# Mutating a minibinder against MAP3K4

The starting design is an 81-residue minibinder, rich in charged residues, which the modelling cannot place on its target with any confidence. That target is a sequence from mitogen-activated protein kinase kinase kinase 4 (MAP3K4). All structures and changes in binding described here are predictions, not measurements.

Target sequence: MLLFLVAYMAPEVFTRNMTEGHGRAADIWSVGCVVVEMASGERPWHQYDSNYQIMFKVGMGQSPDPPDDMIDEGLDFLELCFKHDPKDRATARELLTHNFVKVGDDLM

Starting binder sequence: DLEAVEERVSELVLRSLKELVKEFKRENKKDKGENEAERREEAKERVRELLEEIFEARELRDEIVERIERREDEEDEEDEQ

Predicted starting complex, target first:
Amino acid sequence: MLLFLVAYMAPEVFTRNMTEGHGRAADIWSVGCVVVEMASGERPWHQYDSNYQIMFKVGMGQSPDPPDDMIDEGLDFLELCFKHDPKDRATARELLTHNFVKVGDDLM
Amino acid sequence: DLEAVEERVSELVLRSLKELVKEFKRENKKDKGENEAERREEAKERVRELLEEIFEARELRDEIVERIERREDEEDEEDEQ
């Protein structure tokens, strides 16, 4: 079942007749939502209990708020994930080289 | 059908996201607030693993789509002949 977490869905997912390219970008938005939840301890959009409210906010171009203490690399990573236009959103390949996900053992 | 392949790949990726979120929440409740730097490194590794799973799923999708289009081309040529 693909519809269990509206809170993680990219804006273009709500119009399910998207072209084939939209699936990749929607996955990247969902990655950003996971990062927000991991960093904050709260689900994305935790202040809203209605899927309608979440869909409205996302459709208006808003994205989940990162926690106040997130480091600058993390904020930049999230900005790349939360581009409203899927054509502007980063790809998984691009994000794999982002400093936010690099750890010291990459030097091994 | 290309649309069906896209839906199948998206389903697999969303399942992986769901499982990672569930596992992270379980572990976070267990170690809340004790080793913040260690938890931060674990979170980075989980994000990297998720990105790798997405990348691999999309590469597999491209291979499947190419094979489908190749078979359709062969079938169309036979029908025209």

Each variant is built on and compared with the reference, meaning the best design so far. Mutations are always in the binder.

## 1. A43M

A43M is superior to the starting design by the score. The binder now has a defined pose, with M43, on its second helix, packed against target M38, A39 and F100. Methionine is long, flexible and nonpolar, so it plausibly anchors the helix in a hydrophobic patch that alanine is too short to fill. This becomes the reference.

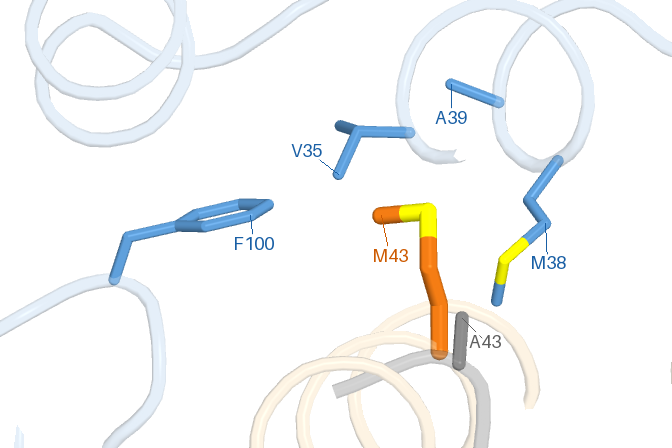
A43M beside target V35, M38, A39 and F100, with the old side chain in gray, the new one in orange and target residues in blue. In every panel, a dashed line is a polar contact in that particular model; the text counts only contacts that most of the models share.

## 2. K22A/V47L/E59D

By the score, K22A/V47L/E59D is inferior. Position 22, on helix 1, has no steady target contact either way. On helix 2, L47 keeps valine's contacts with target V35, F77 and V101 and adds F100, while the shorter D59 loses the salt bridge to target R24. Binder L51 also leaves target A92. Crowding at 47 or the missing charge pair could be responsible.

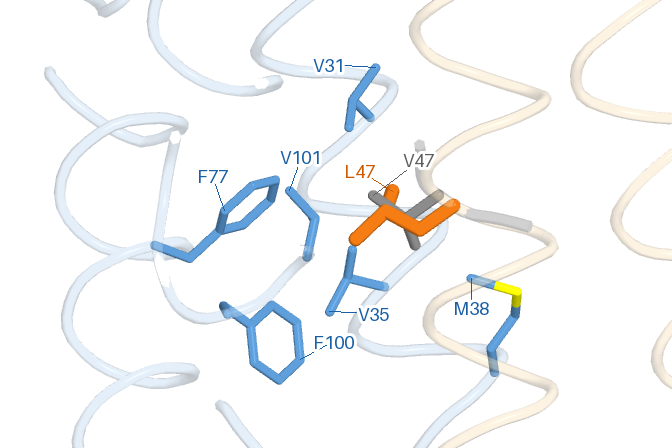
V47L among target V31, V35, M38, F77, F100 and V101.

## 3. L14F

L14F scores about level with the reference. Both side chains pack from helix 1 onto target L5, so the ring finds no new partner, although binder F55 gains target A92. The site seems to tolerate a larger hydrophobic residue without rewarding it, and L14 stays.

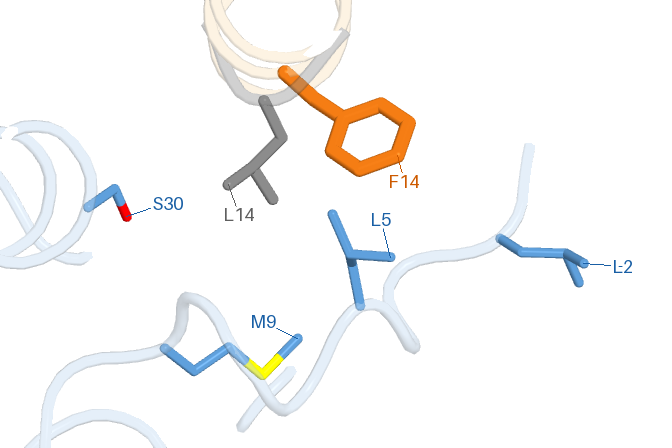
L14F with target L2, L5, M9 and S30.

## 4. E52M

With E52M, the score is essentially unchanged. Glutamate and methionine both rest on target L96 from helix 2. Glutamate's nonpolar stem may already supply what packing this spot offers, so the reference keeps it.

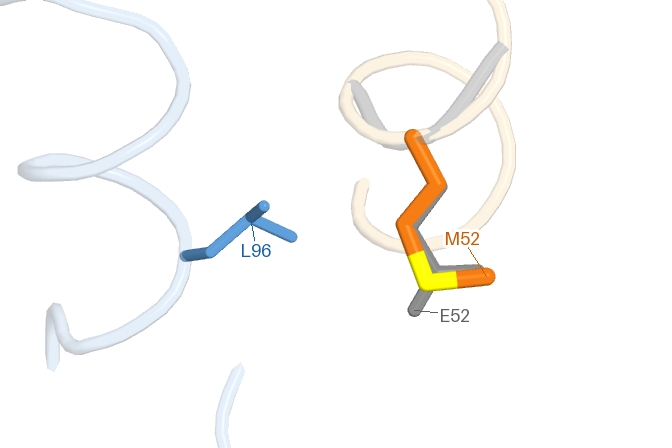
E52M next to target L96.

## 5. E45D

E45D is neither superior nor inferior by the score. E45, on helix 2, only grazes target V103, and the shorter aspartate has no steady contact. So marginal an interaction appears dispensable, and the reference stands.

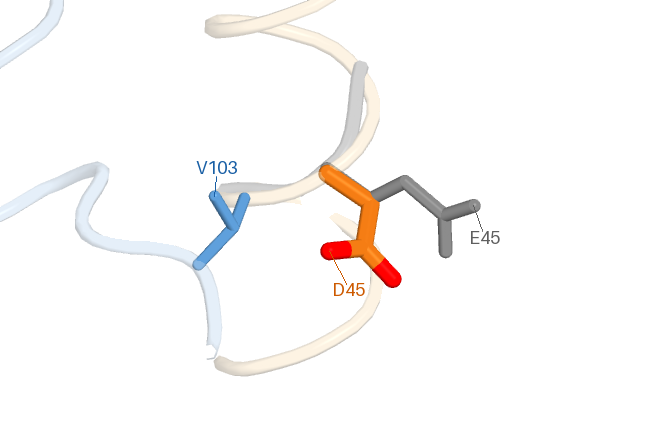
E45D near target V103.

## 6. V47T/I54L/R58I

The helix 2 variant V47T/I54L/R58I is inferior by the score. T47 keeps valine's partners and adds target F100, but brings a hydroxyl into nonpolar surroundings. L54 packs on target D27 as isoleucine does. I58 still touches target R24 but loses arginine's hydrogen bond to the G23 backbone and salt bridge to D27, which binder R61 picks up instead. Burying the hydroxyl is one plausible cost, though no mutation is isolated.

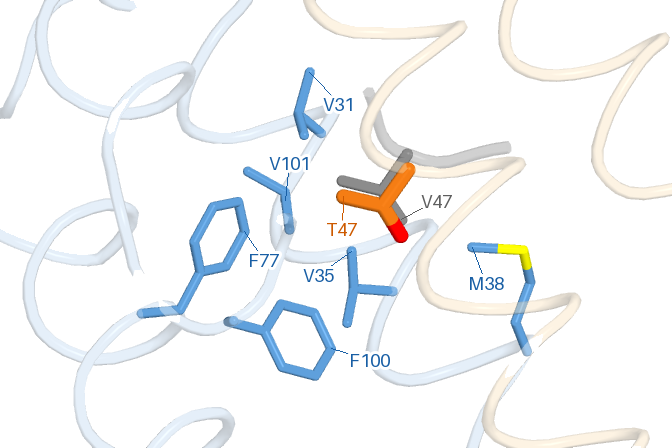
V47T surrounded by target V31, V35, M38, F77, F100 and V101.

## 7. K44Y

K44Y proves inferior by the score. Tyrosine packs on target F100 from helix 2, as lysine does, but neighbouring binder M43 loses that contact. Binder R61 also ends up near the like-charged target R24. The bulky ring may compete with M43 and shift the helix.

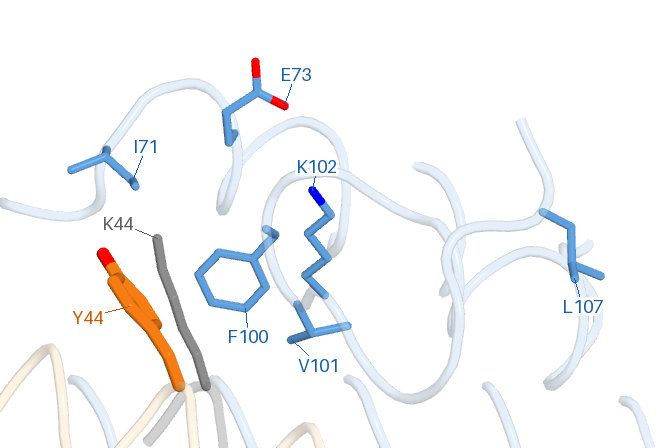
K44Y with target I71, E73, F100, V101, K102 and L107.

## 8. L20A

By the score, L20A is superior. Position 20, on helix 1, only brushes target V34 and M38 with either side chain. The differences lie elsewhere: binder L17 gains target V31 and F55 gains A92, while R58 loses its hydrogen bond to the G23 backbone. Removing bulk may let the helices settle more comfortably. The reference now carries L20A/A43M.

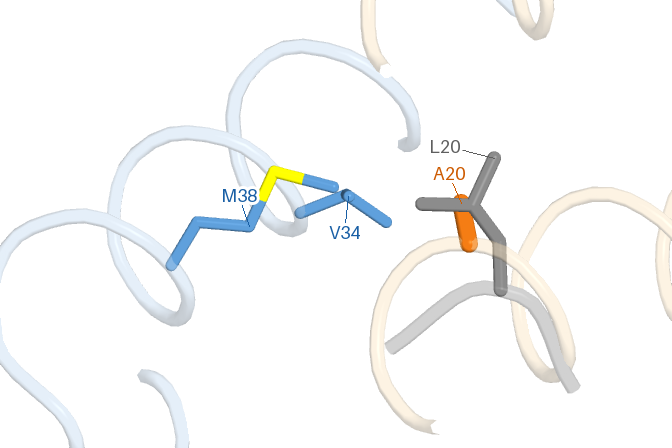
L20A beside target V34 and M38.

## 9. R48G/L50P/E59Q

R48G/L50P/E59Q is far inferior by the score, and the binder can no longer be placed reliably. In the reference, R48 packs on target V103, L50 on V31 and V34, and E59 pairs with R24. Glycine and proline both destabilize helices, so placing them close together probably disrupts helix 2. Glutamine also removes the charge at 59.

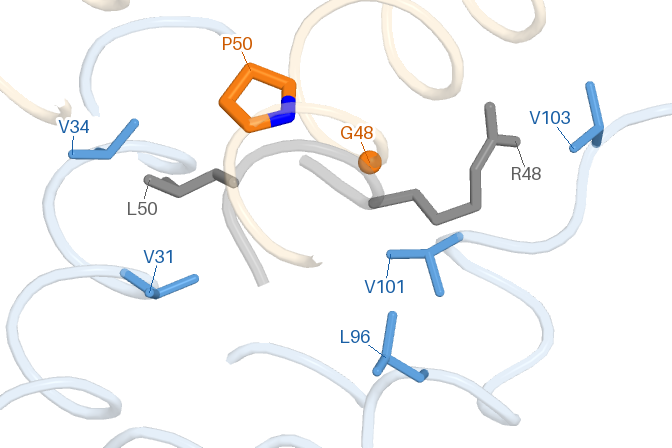
R48G and L50P, laid onto the earlier design's pose, with target V31, V34, L96, V101 and V103.

## 10. L50F

On its own, L50F is far inferior by the score. Leucine packs on target V31 and V34, whereas phenylalanine hardly reaches V31. Binder L17 loses V31, F55 loses A92 and E59 loses its salt bridge to R24, against a new hydrogen bond from binder K30 to the target A39 backbone. Such scattered losses suggest the ring disturbs how both helices sit.

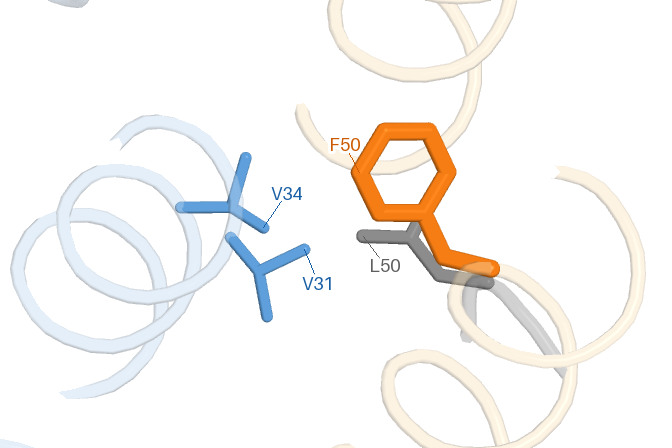
L50F next to target V31 and V34.

## 11. L14F/R48Q/L51Y

The score rates L14F/R48Q/L51Y far inferior. Position 14 keeps target F4 and L5, and position 48 moves from V103 to L96. L51, on helix 2, occupies a hydrophobic pocket of target V31, F77, A92, L95 and L96. Tyrosine keeps these and adds I28, but binder V47 loses F77 and F55 loses A92. Since L14F alone is neutral in variant 3, an oversized, partly polar Y51 is the likeliest cause, though R48Q may contribute.

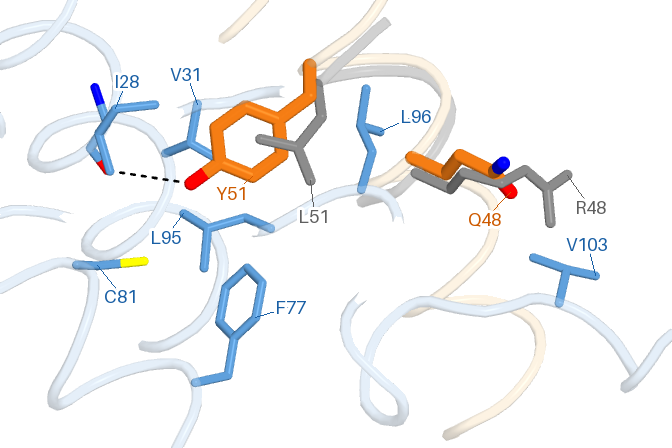
L51Y and R48Q with target I28, V31, F77, C81, L95, L96 and V103.

## 12. R58A

R58A comes out about even by the score. Alanine still touches target R24 but gives up the backbone hydrogen bond to it, the packing on G23 and the salt bridge to D27. Elsewhere, binder V21 gains target M38 and I54 gains V31, while L50 and F55 lose contacts. Arginine's interactions seem replaceable, which makes their loss a less convincing explanation for variant 6. R58 stays.

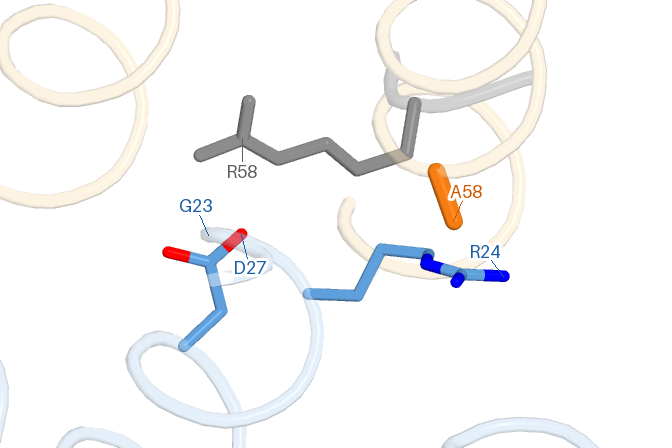
R58A with target G23, R24 and D27.

## 13. D62H

D62H is inferior to the reference by the score. D62, on helix 2, forms a salt bridge with target R24, while the mostly neutral histidine makes only glancing contact. No other contact change appears, which suggests that the negative charge matters here.

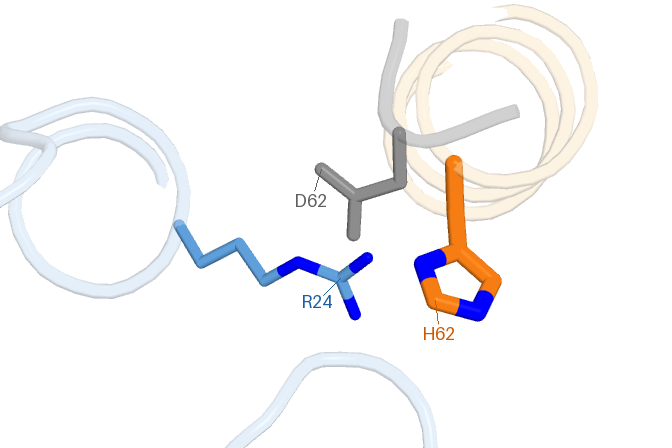
D62H beside target R24.

## 14. V47D/L51V/R58Q

By the score, V47D/L51V/R58Q is far inferior, and it has no dependable pose. Aspartate puts a charge where valine meets target V35, F77 and V101, and V51 probably underfills leucine's pocket. Given that R58A is tolerated, these two are likelier causes than R58Q, though they cannot be separated.

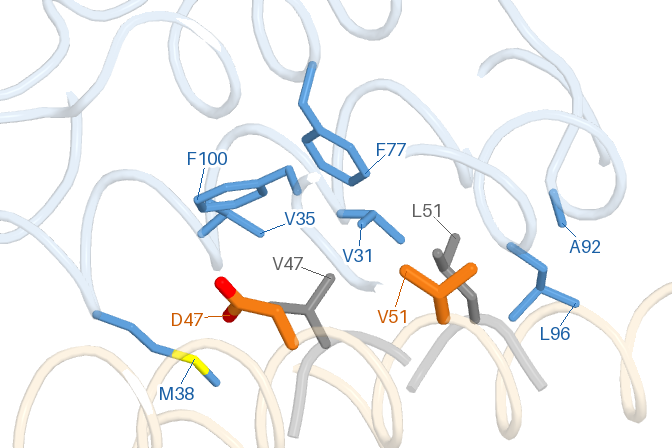
L51V and V47D with target V31, V35, M38, F77, A92, L96 and F100.

## 15. K18R/V21A/K44A

K18R/V21A/K44A is superior by the score. On helix 1, R18 extends lysine's contact with target F4 to L5 and Y8, and A21 keeps valine's contacts with V34 and E37. A44 trades target F100 for V101 and V103. Binder L14 gains target M9, K25 gains G41 and the loop residue K30 pairs with D69, although L50 leaves V31 and V34.

Smaller side chains may allow a closer fit while arginine covers more surface, but the credit cannot be divided. All three mutations enter the reference.

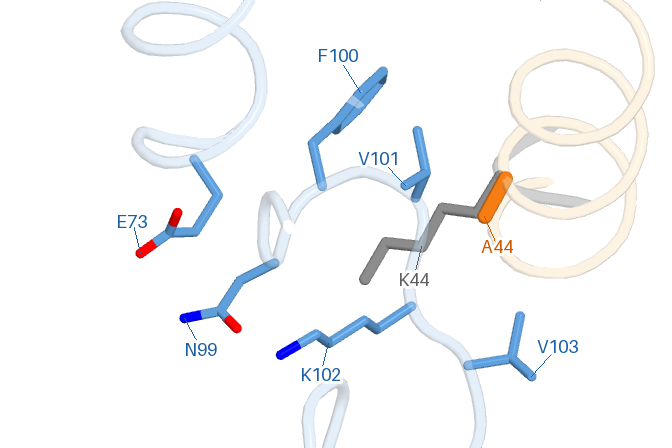
K44A with target E73, N99, F100, V101, K102 and V103.

## 16. E59D

E59D alone is far inferior by the score. Unlike in variant 2, aspartate keeps the salt bridge to target R24. Farther away, binder K30 loses target D69, R39 loses its hydrogen bond to the M38 backbone, and R48 loses L96. The shorter side chain might tug the binder out of position, but the local contacts do not explain so large a drop. E59 stays.

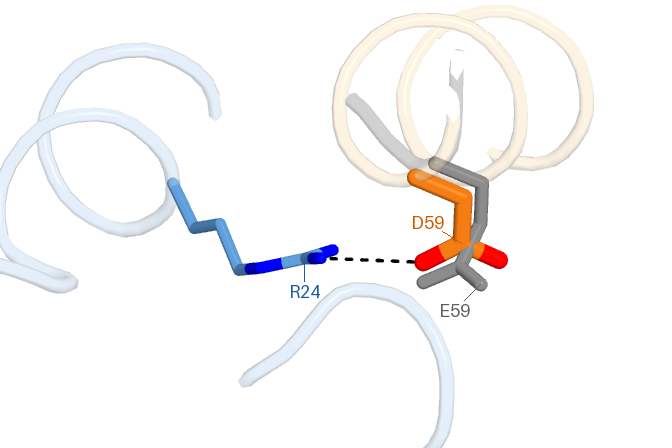
E59D next to target R24.

## What this target wants from a binder

The best design is variant 15, which carries K18R/L20A/V21A/A43M/K44A. It is far superior to the start by the score and has a confidently predicted interface.

Final binder sequence: DLEAVEERVSELVLRSLREAAKEFKRENKKDKGENEAERREEMAERVRELLEEIFEARELRDEIVERIERREDEEDEEDEQ

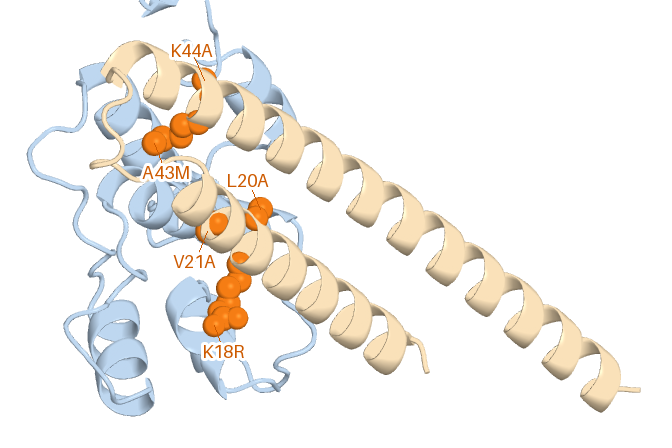
The final complex, with the target in pale blue, the binder in pale orange and side chains that differ from the start as orange spheres.

The predictions favor a hydrophobic stripe along binder helix 2: methionine at 43 against target M38 and A39, valine at 47 against V35, F77 and V101, and leucine at 51 in the pocket lined by V31, F77, L95 and L96. On helix 1, L14 and R18 cover the target's L5 and Y8, while L17 rests on V31. Glutamate at 59 and aspartate at 62 are the preferred partners for target R24, and even shortening E59 is predicted to hurt.

Alanine is favored at binder position 20, and at 21 and 44 as a set with R18. Positions 14, 45, 52 and 58 tolerate the single substitutions tried. The predictions argue against aromatic rings at 44 and 50 and, less certainly because these mutations come in groups, against tyrosine or valine at 51, polar residues at 47, and glycine or proline within helix 2.